Fitting a nanobody to an EthD domain-containing protein

An arginine on a strand, lying beside a helix with both charged and hydrophobic side chains, marks this site on an EthD domain-containing protein from leotiomyceta. Every structure and binding effect described here is a computed prediction, not a measurement.

Target: MSVYIYVSYPRKEGATFNMDYYLTTHMKIVDTHWRPYGMKSWSVVEFPPNDPSGMHVQAIMLWDSVEAFEKAIAANIPEVMEDLQYYSSEPPVRWYGNVAKTSGEGI

Starting nanobody: QVQLQESGGGLVQPGGSLRLSCAASGSIYDHFAMGWYRQAPGKQRELVAAIFDPGHVVYADSVKGRFTISRDNAKNTVYLQMNSLKPEDTAVYYCTAIDMWTFKFYWGQGTQVTVSS

Predicted structure:
């Protein structure tokens, strides 16, 4: 069953995040290496400065299954897994949810 | 922090079997995956097998059908049963814990497995 994987970077005092690198370089690396494992699509959300969730940046990925994502993580691809140091001072937090229902794309 | 201690490595003849064990201690939780990676001389470290909550398992193609990973959650211990061993299985085997929330990998010291006549 398809899943959404959320890779999230909460807003934190003193933390740094290079959005240009993330969008142009990091996500290109992710797309190149993780798509063959079953990543179907992705979006990156930048939250407003005082958003009540306390969130800063969130990558939202659609995957064929959680098992497909687990295989990609277990592959431990250096270009992907070691790239964090180039765009974020803080590690992400991840969670996922099974797709229960979908209506129209991009409406 | 997570500490990982491997045991069970050694010298074995082709076709033989070994069972590796790895005990985890420290700050290890239900969202941690555990696994085994190996590194032969001059090669990159590669996945052998990993076990994820609630029991999803992944094997490298080269070991599928010969190796079995299992986990005893009560002991925070992961096992690798290695059957039908081949010379190309010769490597240092590393136990791994993977924090599936942050993607941080923790590594053991490694245990040598040598398959030779």
């Amino acid at each position: 069953m398809s899943v959404y994987i959320y890779v999230s970077y909460p807003r934190k005092e003193g933390a740094t995040f290079n959005m240009d690198y993330y969008l142009t370089t990091h996500m290109k690396i992710v797309d190149t290496h993780w798509r063959p494992y079953g990543m179907k699509s992705w979006s990156v959300v930048e939250f407003p400065p005082n958003d009540p969730s306390g969130m800063h940046v969130q990558a939202i990925m659609l995957w064929d299954s959680v098992e497909a994502f687990e295989k990609a993580i277990a592959a431990n691809i250096p270009e992907v897994m070691e790239d964090l140091q180039y765009y974020s001072s803080e590690p992400p937090v991840r969670w996922y949810g099974n797709v229960a229902k979908t209506s129209g794309e991009g409406i | 922090q997570v500490q990982l201690q491997e045991s069970g490595g050694g010298l074995v003849q082709p076709g033989g079997s070994l069972r590796l064990s790895c005990a985890a201690s420290g700050s290890i939780y239900d969202h941690f995956a555990m696994g085994w990676y190996r590194q032969a001389p001059g090669k990159q470290r590669e996945l052998v097998a990993a076990i994820f909550d609630p029991g999803h398992v992944v094997y490298a193609d080269s070991v599928k059908g010969r190796f079995t990973i299992s986990r005893d959650n009560a002991k925070n211990t992961v096992y690798l049963q290695m059957n039908s061993l081949k010379p190309e299985d010769t490597a240092v085997y590393y136990c791994t814990a993977i924090d599936m929330w942050t993607f941080k990998f923790y590594w053991g010291q490694g245990t040598q497995v040598t398959v030779s006549s």

Numbering runs sequentially along each chain, without an antibody scheme. The nanobody's CDR3 meets that arginine, target R94, and nearby I73. Its CDR2 faces target E67, E70 and K71 on the helix, while framework Y37 and L47 meet target A74. Each round edits the parent, the best nanobody so far.

Problem 1. Nanobody F105, in CDR3, rests against target I73 and N76. What does F to Y at position 105 do?

Solution. The variant scores below the parent. Tyrosine hydrogen-bonds to the I73 backbone and packs on N76 and target M81, but no longer on I73. The polar bond may be poor compensation for that hydrophobic contact.

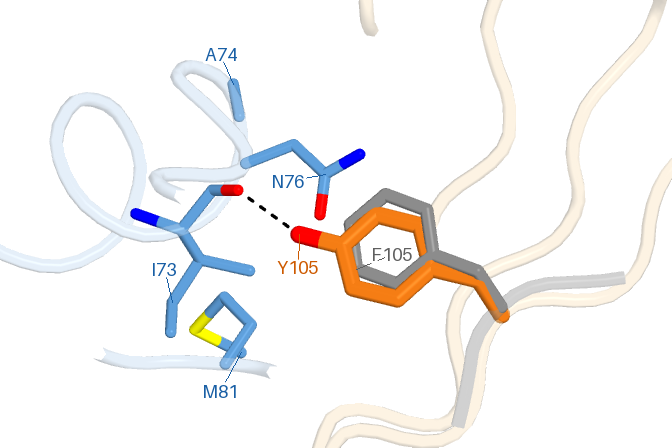
F to Y at position 105 near target I73, A74, N76 and M81, with the old side chain gray, the new one orange and the target blue. Throughout, dashed lines are the polar contacts of just the one model drawn; the text counts only contacts that most of the models share.

Problem 2. In CDR3, T102 only grazes target P92. How does T to L at position 102 fare?

Solution. The calculation finds little difference, so threonine stays. Leucine reaches target P91, a contact that seems to add little.

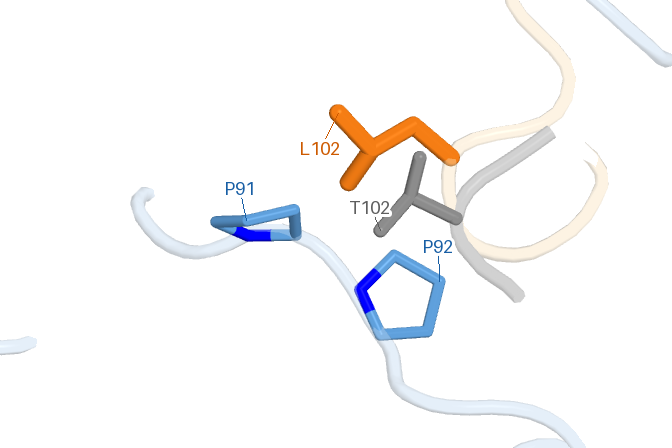
T to L at position 102, with target P91 and P92.

Problem 3. Nanobody F52 lies on target E70, and M100 packs on target I73 and R94, its backbone bonding to R94. What follows from F to L at position 52, M to N at position 100 and T to S at position 102?

Solution. The modelled interface deteriorates sharply, leaving no reliable pose. Polar asparagine may suit I73 badly, but the edits cannot be separated.

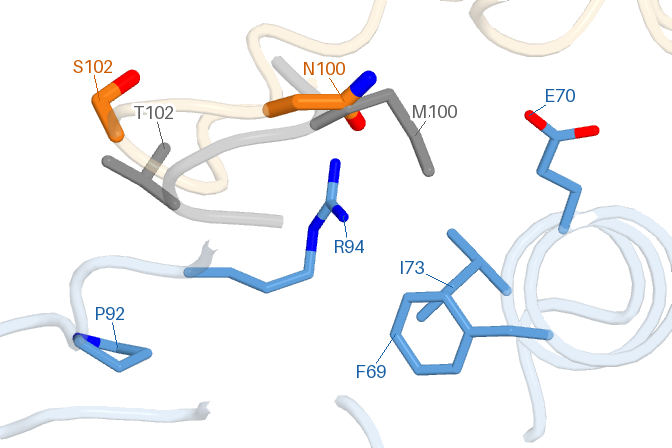
The edits at 100 and 102 on the parent's pose, with target F69, E70, I73, P92 and R94.

Problem 4. Nanobody A50 has no steady contact, F52 meets target E70, and F105 meets target I73 and N76. What about A to L at position 50, F to P at position 52 and F to I at position 105?

Solution. The set is strongly disfavored, and its placement is uncertain. Proline could distort CDR2, though all three edits are suspects.

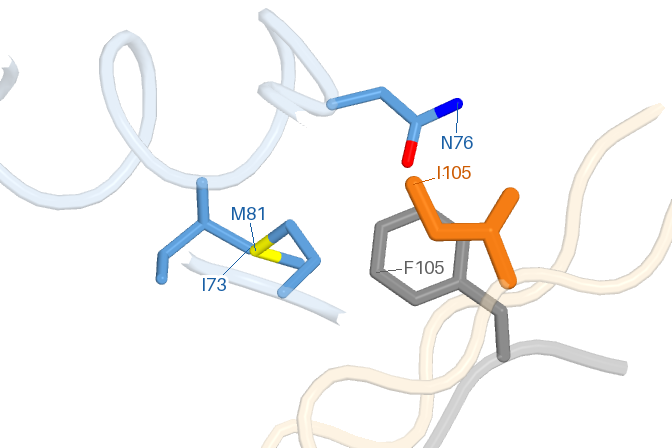
F to I at position 105, with target I73, N76 and M81.

Problem 5. In CDR2, V58 leans on target K71. What comes of V to Y at position 58?

Solution. It scores level with the parent, which stands. Tyrosine also leans on K71. New contacts elsewhere, including nanobody I98 with target A74, bring no clear benefit.

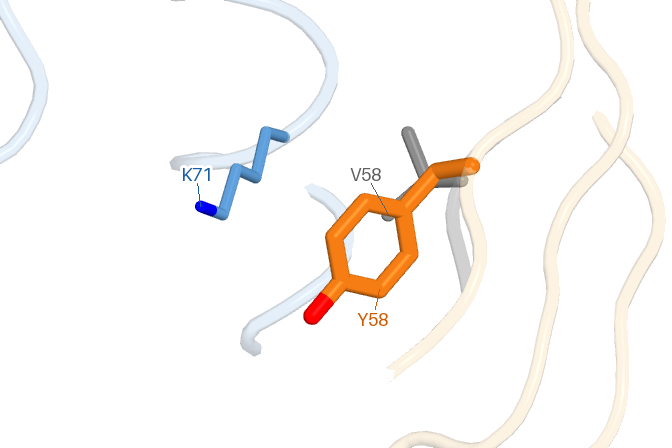
V to Y at position 58, with target K71.

Problem 6. Nanobody W101 forms a backbone-to-backbone hydrogen bond with target R94. How does W to V at position 101 compare?

Solution. The modelled interface improves, and this becomes the parent. Valine keeps the bond and packs on target V93, while nanobody M100 gains target E70. A small, beta-branched residue plausibly suits this strand-like pairing.

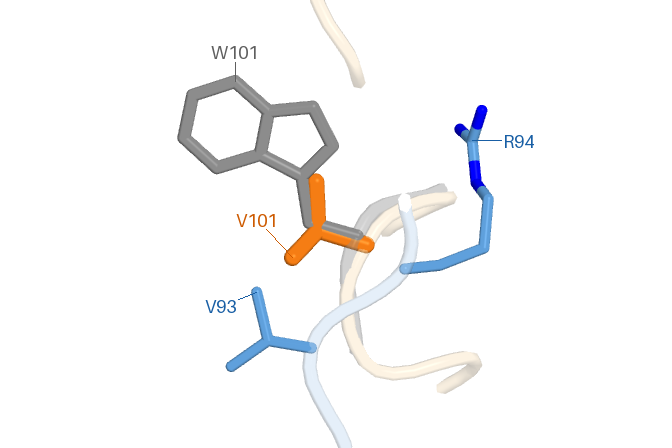
W to V at position 101, with target V93 and R94.

Problem 7. In CDR2, D53 brushes target E70. What is the effect of D to T at position 53?

Solution. The edit is favored by the calculation and carried forward. Threonine makes equally slight contact, so packing offers no explanation. Removing a negative charge near the glutamate may help.

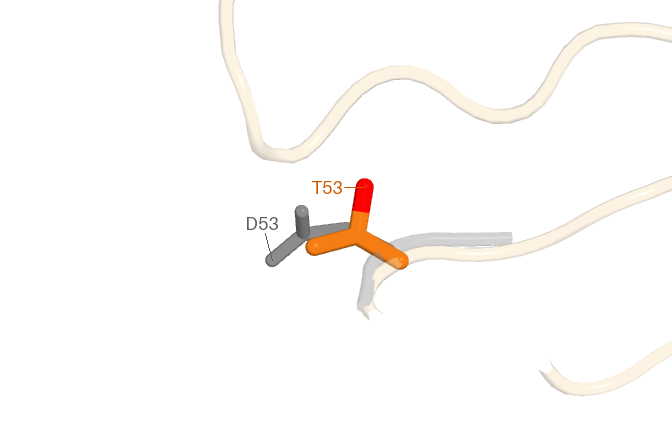
D to T at position 53, with no target residue close enough to draw.

Problem 8. Nanobody F103 nestles among target V7, F69, I73, P92 and R94. What happens with F to M at position 103?

Solution. This variant scores below the parent. Methionine retains only V7 and I73, and nanobody M100 loses target E70. With this parent, the slimmer side chain seems to fill the hydrophobic patch less well.

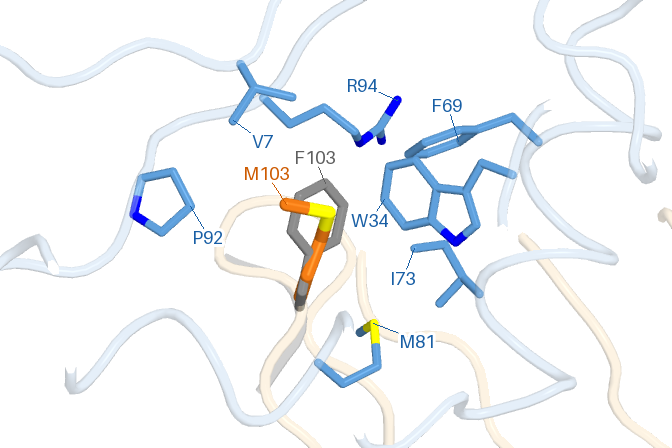
F to M at position 103, with target V7, W34, F69, I73, M81, P92 and R94.

Problem 9. Nanobody F52 contacts target E70, I98 skims target I73, and V101 meets target V93 and R94. How do F to V at position 52, I to L at position 98 and V to I at position 101 fare?

Solution. They score far below the parent. Hydrophobic character is preserved, so shape may matter, but no trustworthy pose emerges to show where.

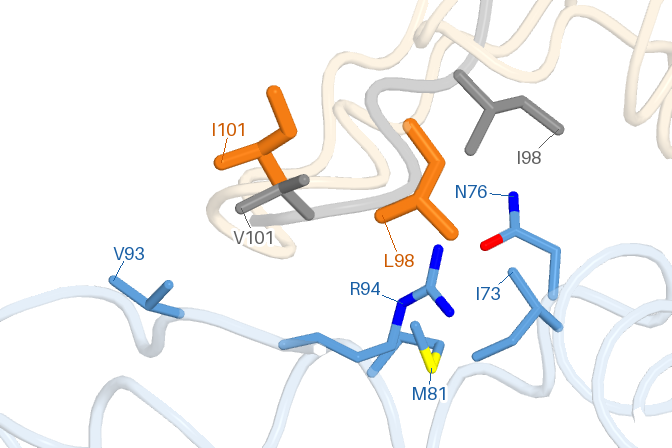
The edits at 98 and 101, with target I73, N76, M81, V93 and R94.

Problem 10. Nanobody F52 touches target E70, M100 touches target E70, I73 and R94, and F105 touches target I73 and N76. What results from F to R at position 52, M to L at position 100 and F to S at position 105?

Solution. The calculation heavily disfavors them. Arginine forms a salt bridge with E70, but leucine loses E70 and serine hardly reaches the target. The pose shifts, pulling nanobody Y37 and L47 off target A74. The salt bridge apparently cannot offset the lost packing.

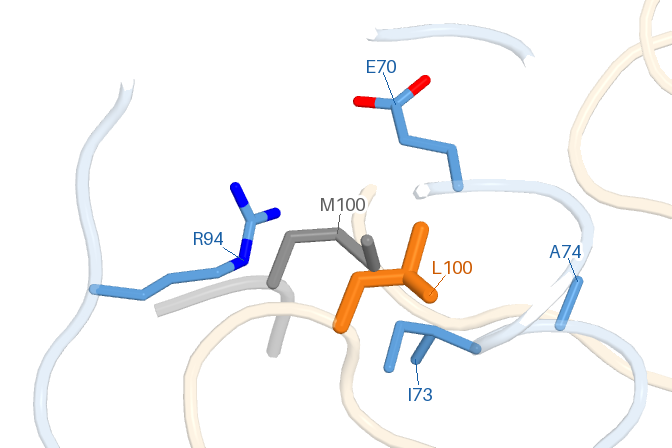
M to L at position 100, with target E70, I73, A74 and R94.

Problem 11. Nanobody V101 packs on target V93 and bonds to the R94 backbone. What does V to L at position 101 bring?

Solution. The modelled interface deteriorates. The bond survives without the V93 contact. Leucine branches farther from the backbone and may suit the pairing less well.

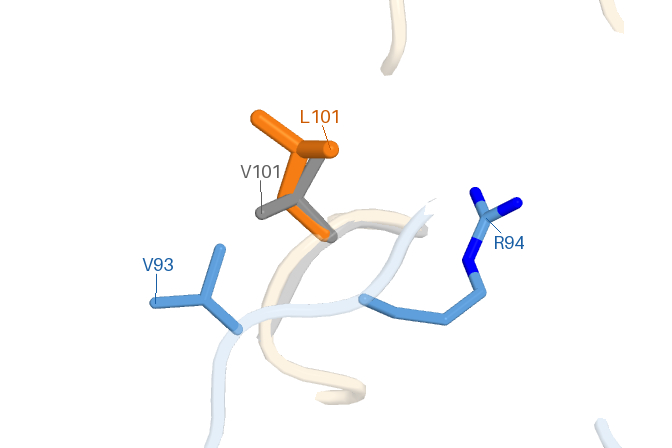
V to L at position 101, with target V93 and R94.

Problem 12. Nanobody F52 still meets target E70, M100 target E70, I73 and R94, and F105 target I73 and N76. What about F to I at position 52, M to F at position 100 and F to R at position 105?

Solution. The trio falls far below the parent and cannot be placed with confidence. Added bulk and charge around I73 are possible causes, neither tested alone.

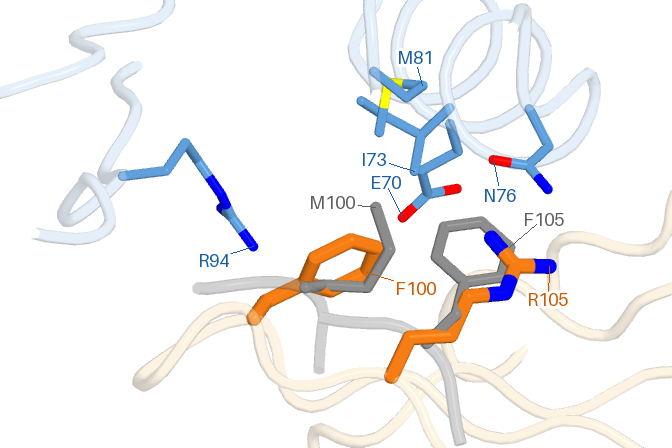
The edits at 100 and 105 on the parent's pose, with target E70, I73, N76, M81 and R94.

Problem 13. Nanobody F52 lies on target E70, P54 has no steady partner, and F103 occupies the patch around target V7. What follows from F to L at position 52, P to S at position 54 and F to M at position 103?

Solution. The combination scores above the parent and replaces it. Leucine spans target E67, E70 and K71, serine grazes E67, and methionine touches target V7, I73 and P92. Nanobody T53 now hydrogen-bonds to E70 through both backbone and side chain, while H56 loses its E70 bond and V101 leaves target V93. Since methionine alone was disfavored, a reseated CDR2 is the likelier source of the gain, though no single edit can be credited.

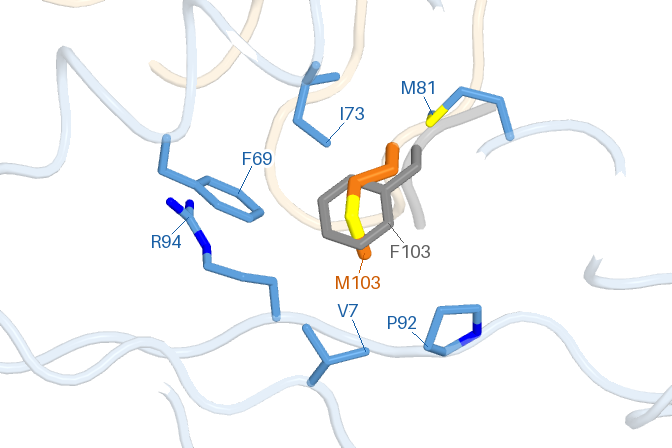
F to M at position 103, with target V7, F69, I73, M81, P92 and R94.

Problem 14. Nanobody A33, in CDR1, has no lasting contact, H56 rests on target E67, and V101 bonds to target R94. How do A to I at position 33, H to E at position 56 and V to L at position 101 compare?

Solution. Together they are disfavored. Isoleucine reaches target E70, glutamate pairs with target K71 but nears the like-charged E67, and leucine keeps the backbone bond. Round 11 makes leucine a suspect.

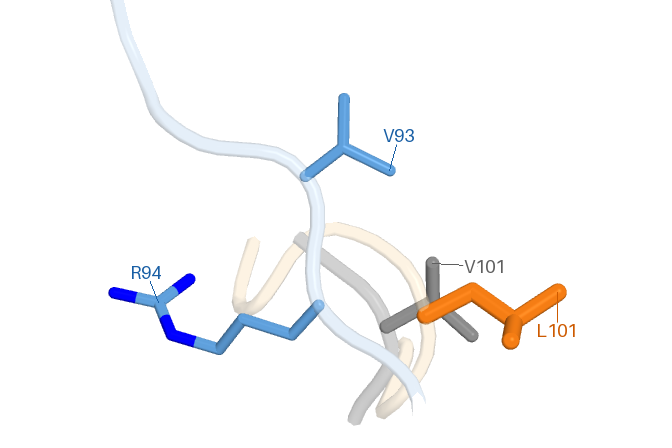
V to L at position 101, with target V93 and R94.

Problem 15. Nanobody A33 has no regular partner. What does A to I at position 33 do alone?

Solution. The modelled interface is about as good, and alanine stays. Isoleucine gains target E70, but nanobody L52 loses it and M103 trades target I73 and P92 for R94. The changes seem to cancel.

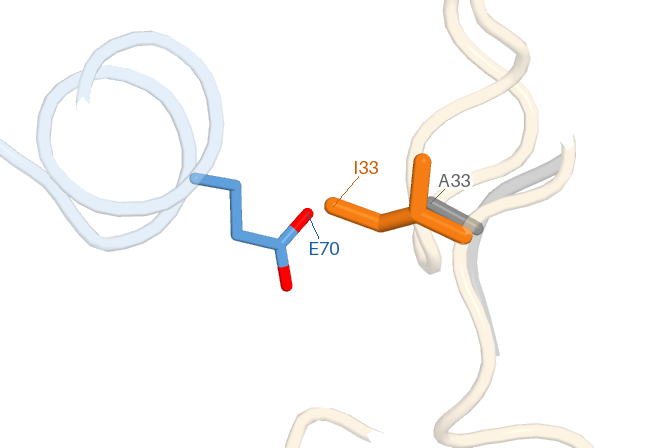
A to I at position 33, with target E70.

Problem 16. Nanobody T53 bonds to target E70, V58 contacts target K71, and F105 covers target I73 and N76. What comes of T to I at position 53, V to D at position 58 and F to G at position 105?

Solution. The calculation strongly disfavors the set and gives no dependable pose. Losing threonine's hydroxyl or phenylalanine's ring could be costly, as could the new charge.

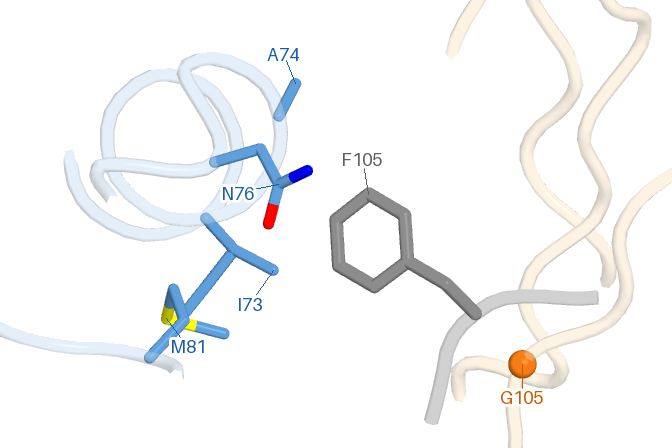
F to G at position 105 on the parent's pose, with target I73, A74, N76 and M81.

Problem 17. Nanobody H56 packs on target E67. How does H to E at position 56 fare alone?

Solution. It roughly ties with the parent and is not kept. A salt bridge with target K71 is probably offset by repulsion from E67.

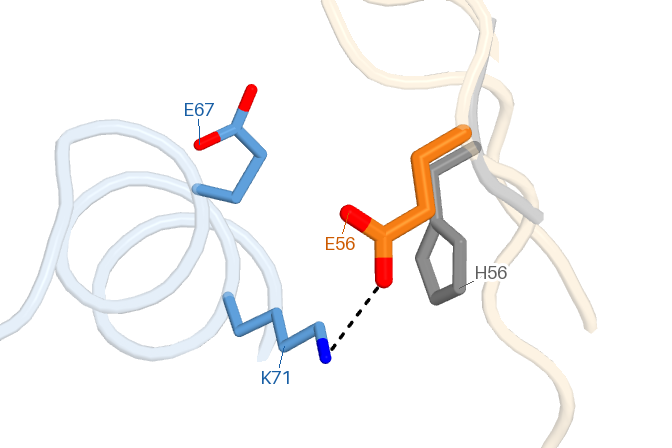
H to E at position 56, with target E67 and K71.

Problem 18. Nanobody V101 now makes just its backbone bond to target R94. What does V to L at position 101 do here?

Solution. Leucine scores below valine, probably accounting for round 14 too. The bond persists, so contacts do not explain the drop. Valine's preference for extended backbones might.

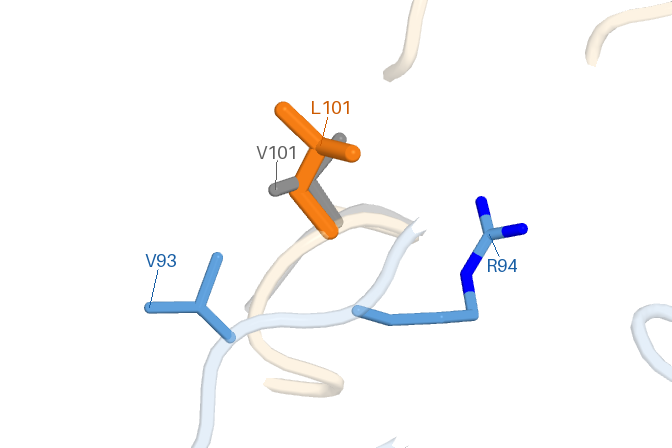
V to L at position 101, with target V93 and R94.

Problem 19. In CDR1, F32 has no steady target contact. What is the effect of F to Y at position 32?

Solution. The calculation is indifferent, and the parent stands. Tyrosine finds no partner either.

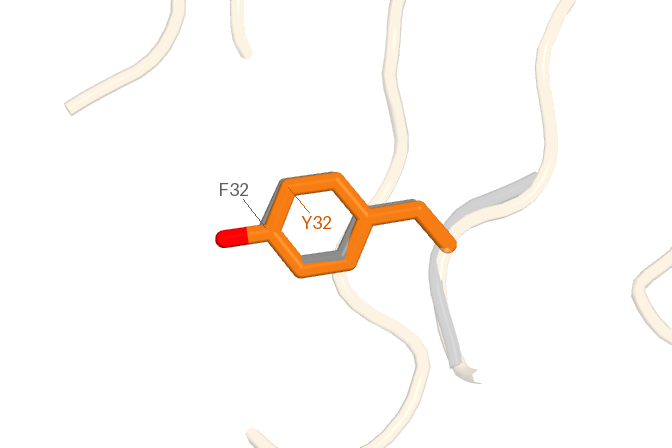
F to Y at position 32, with no target residue close enough to draw.

The best design comes from round 13 and carries L52, T53, S54, V101 and M103. It scores far above the start, with a confidently predicted interface.

Final nanobody: QVQLQESGGGLVQPGGSLRLSCAASGSIYDHFAMGWYRQAPGKQRELVAAILTSGHVVYADSVKGRFTISRDNAKNTVYLQMNSLKPEDTAVYYCTAIDMVTMKFYWGQGTQVTVSS

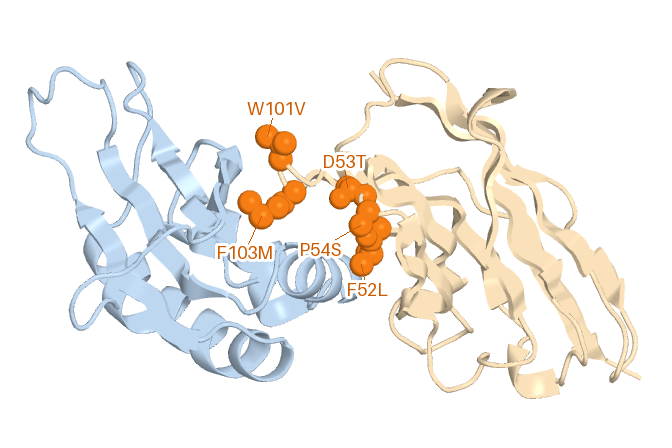
The final complex, with the target pale blue, the nanobody pale orange and side chains that differ from the start as orange spheres.

The predictions favor a binder whose backbone at 100 and 101 hydrogen-bonds to target R94, with valine at 101 in preference to leucine or tryptophan. Around target I73 they favor hydrophobic side chains: M100, F105 and a residue at 103 that reaches target V7. Methionine at 103 is supported only alongside L52 and S54. On the helix, they favor L52 across target E67, E70 and K71, and a neutral hydrogen-bond donor at 53 beside E70, with framework Y37 and L47 staying on target A74.

They argue against aspartate at 53 and tyrosine at 105. Every combination that replaced F105 was strongly disfavored, although other edits may share the blame. Extra bulk at 33, 58 or 102 and a salt bridge from 56 bring no predicted gain.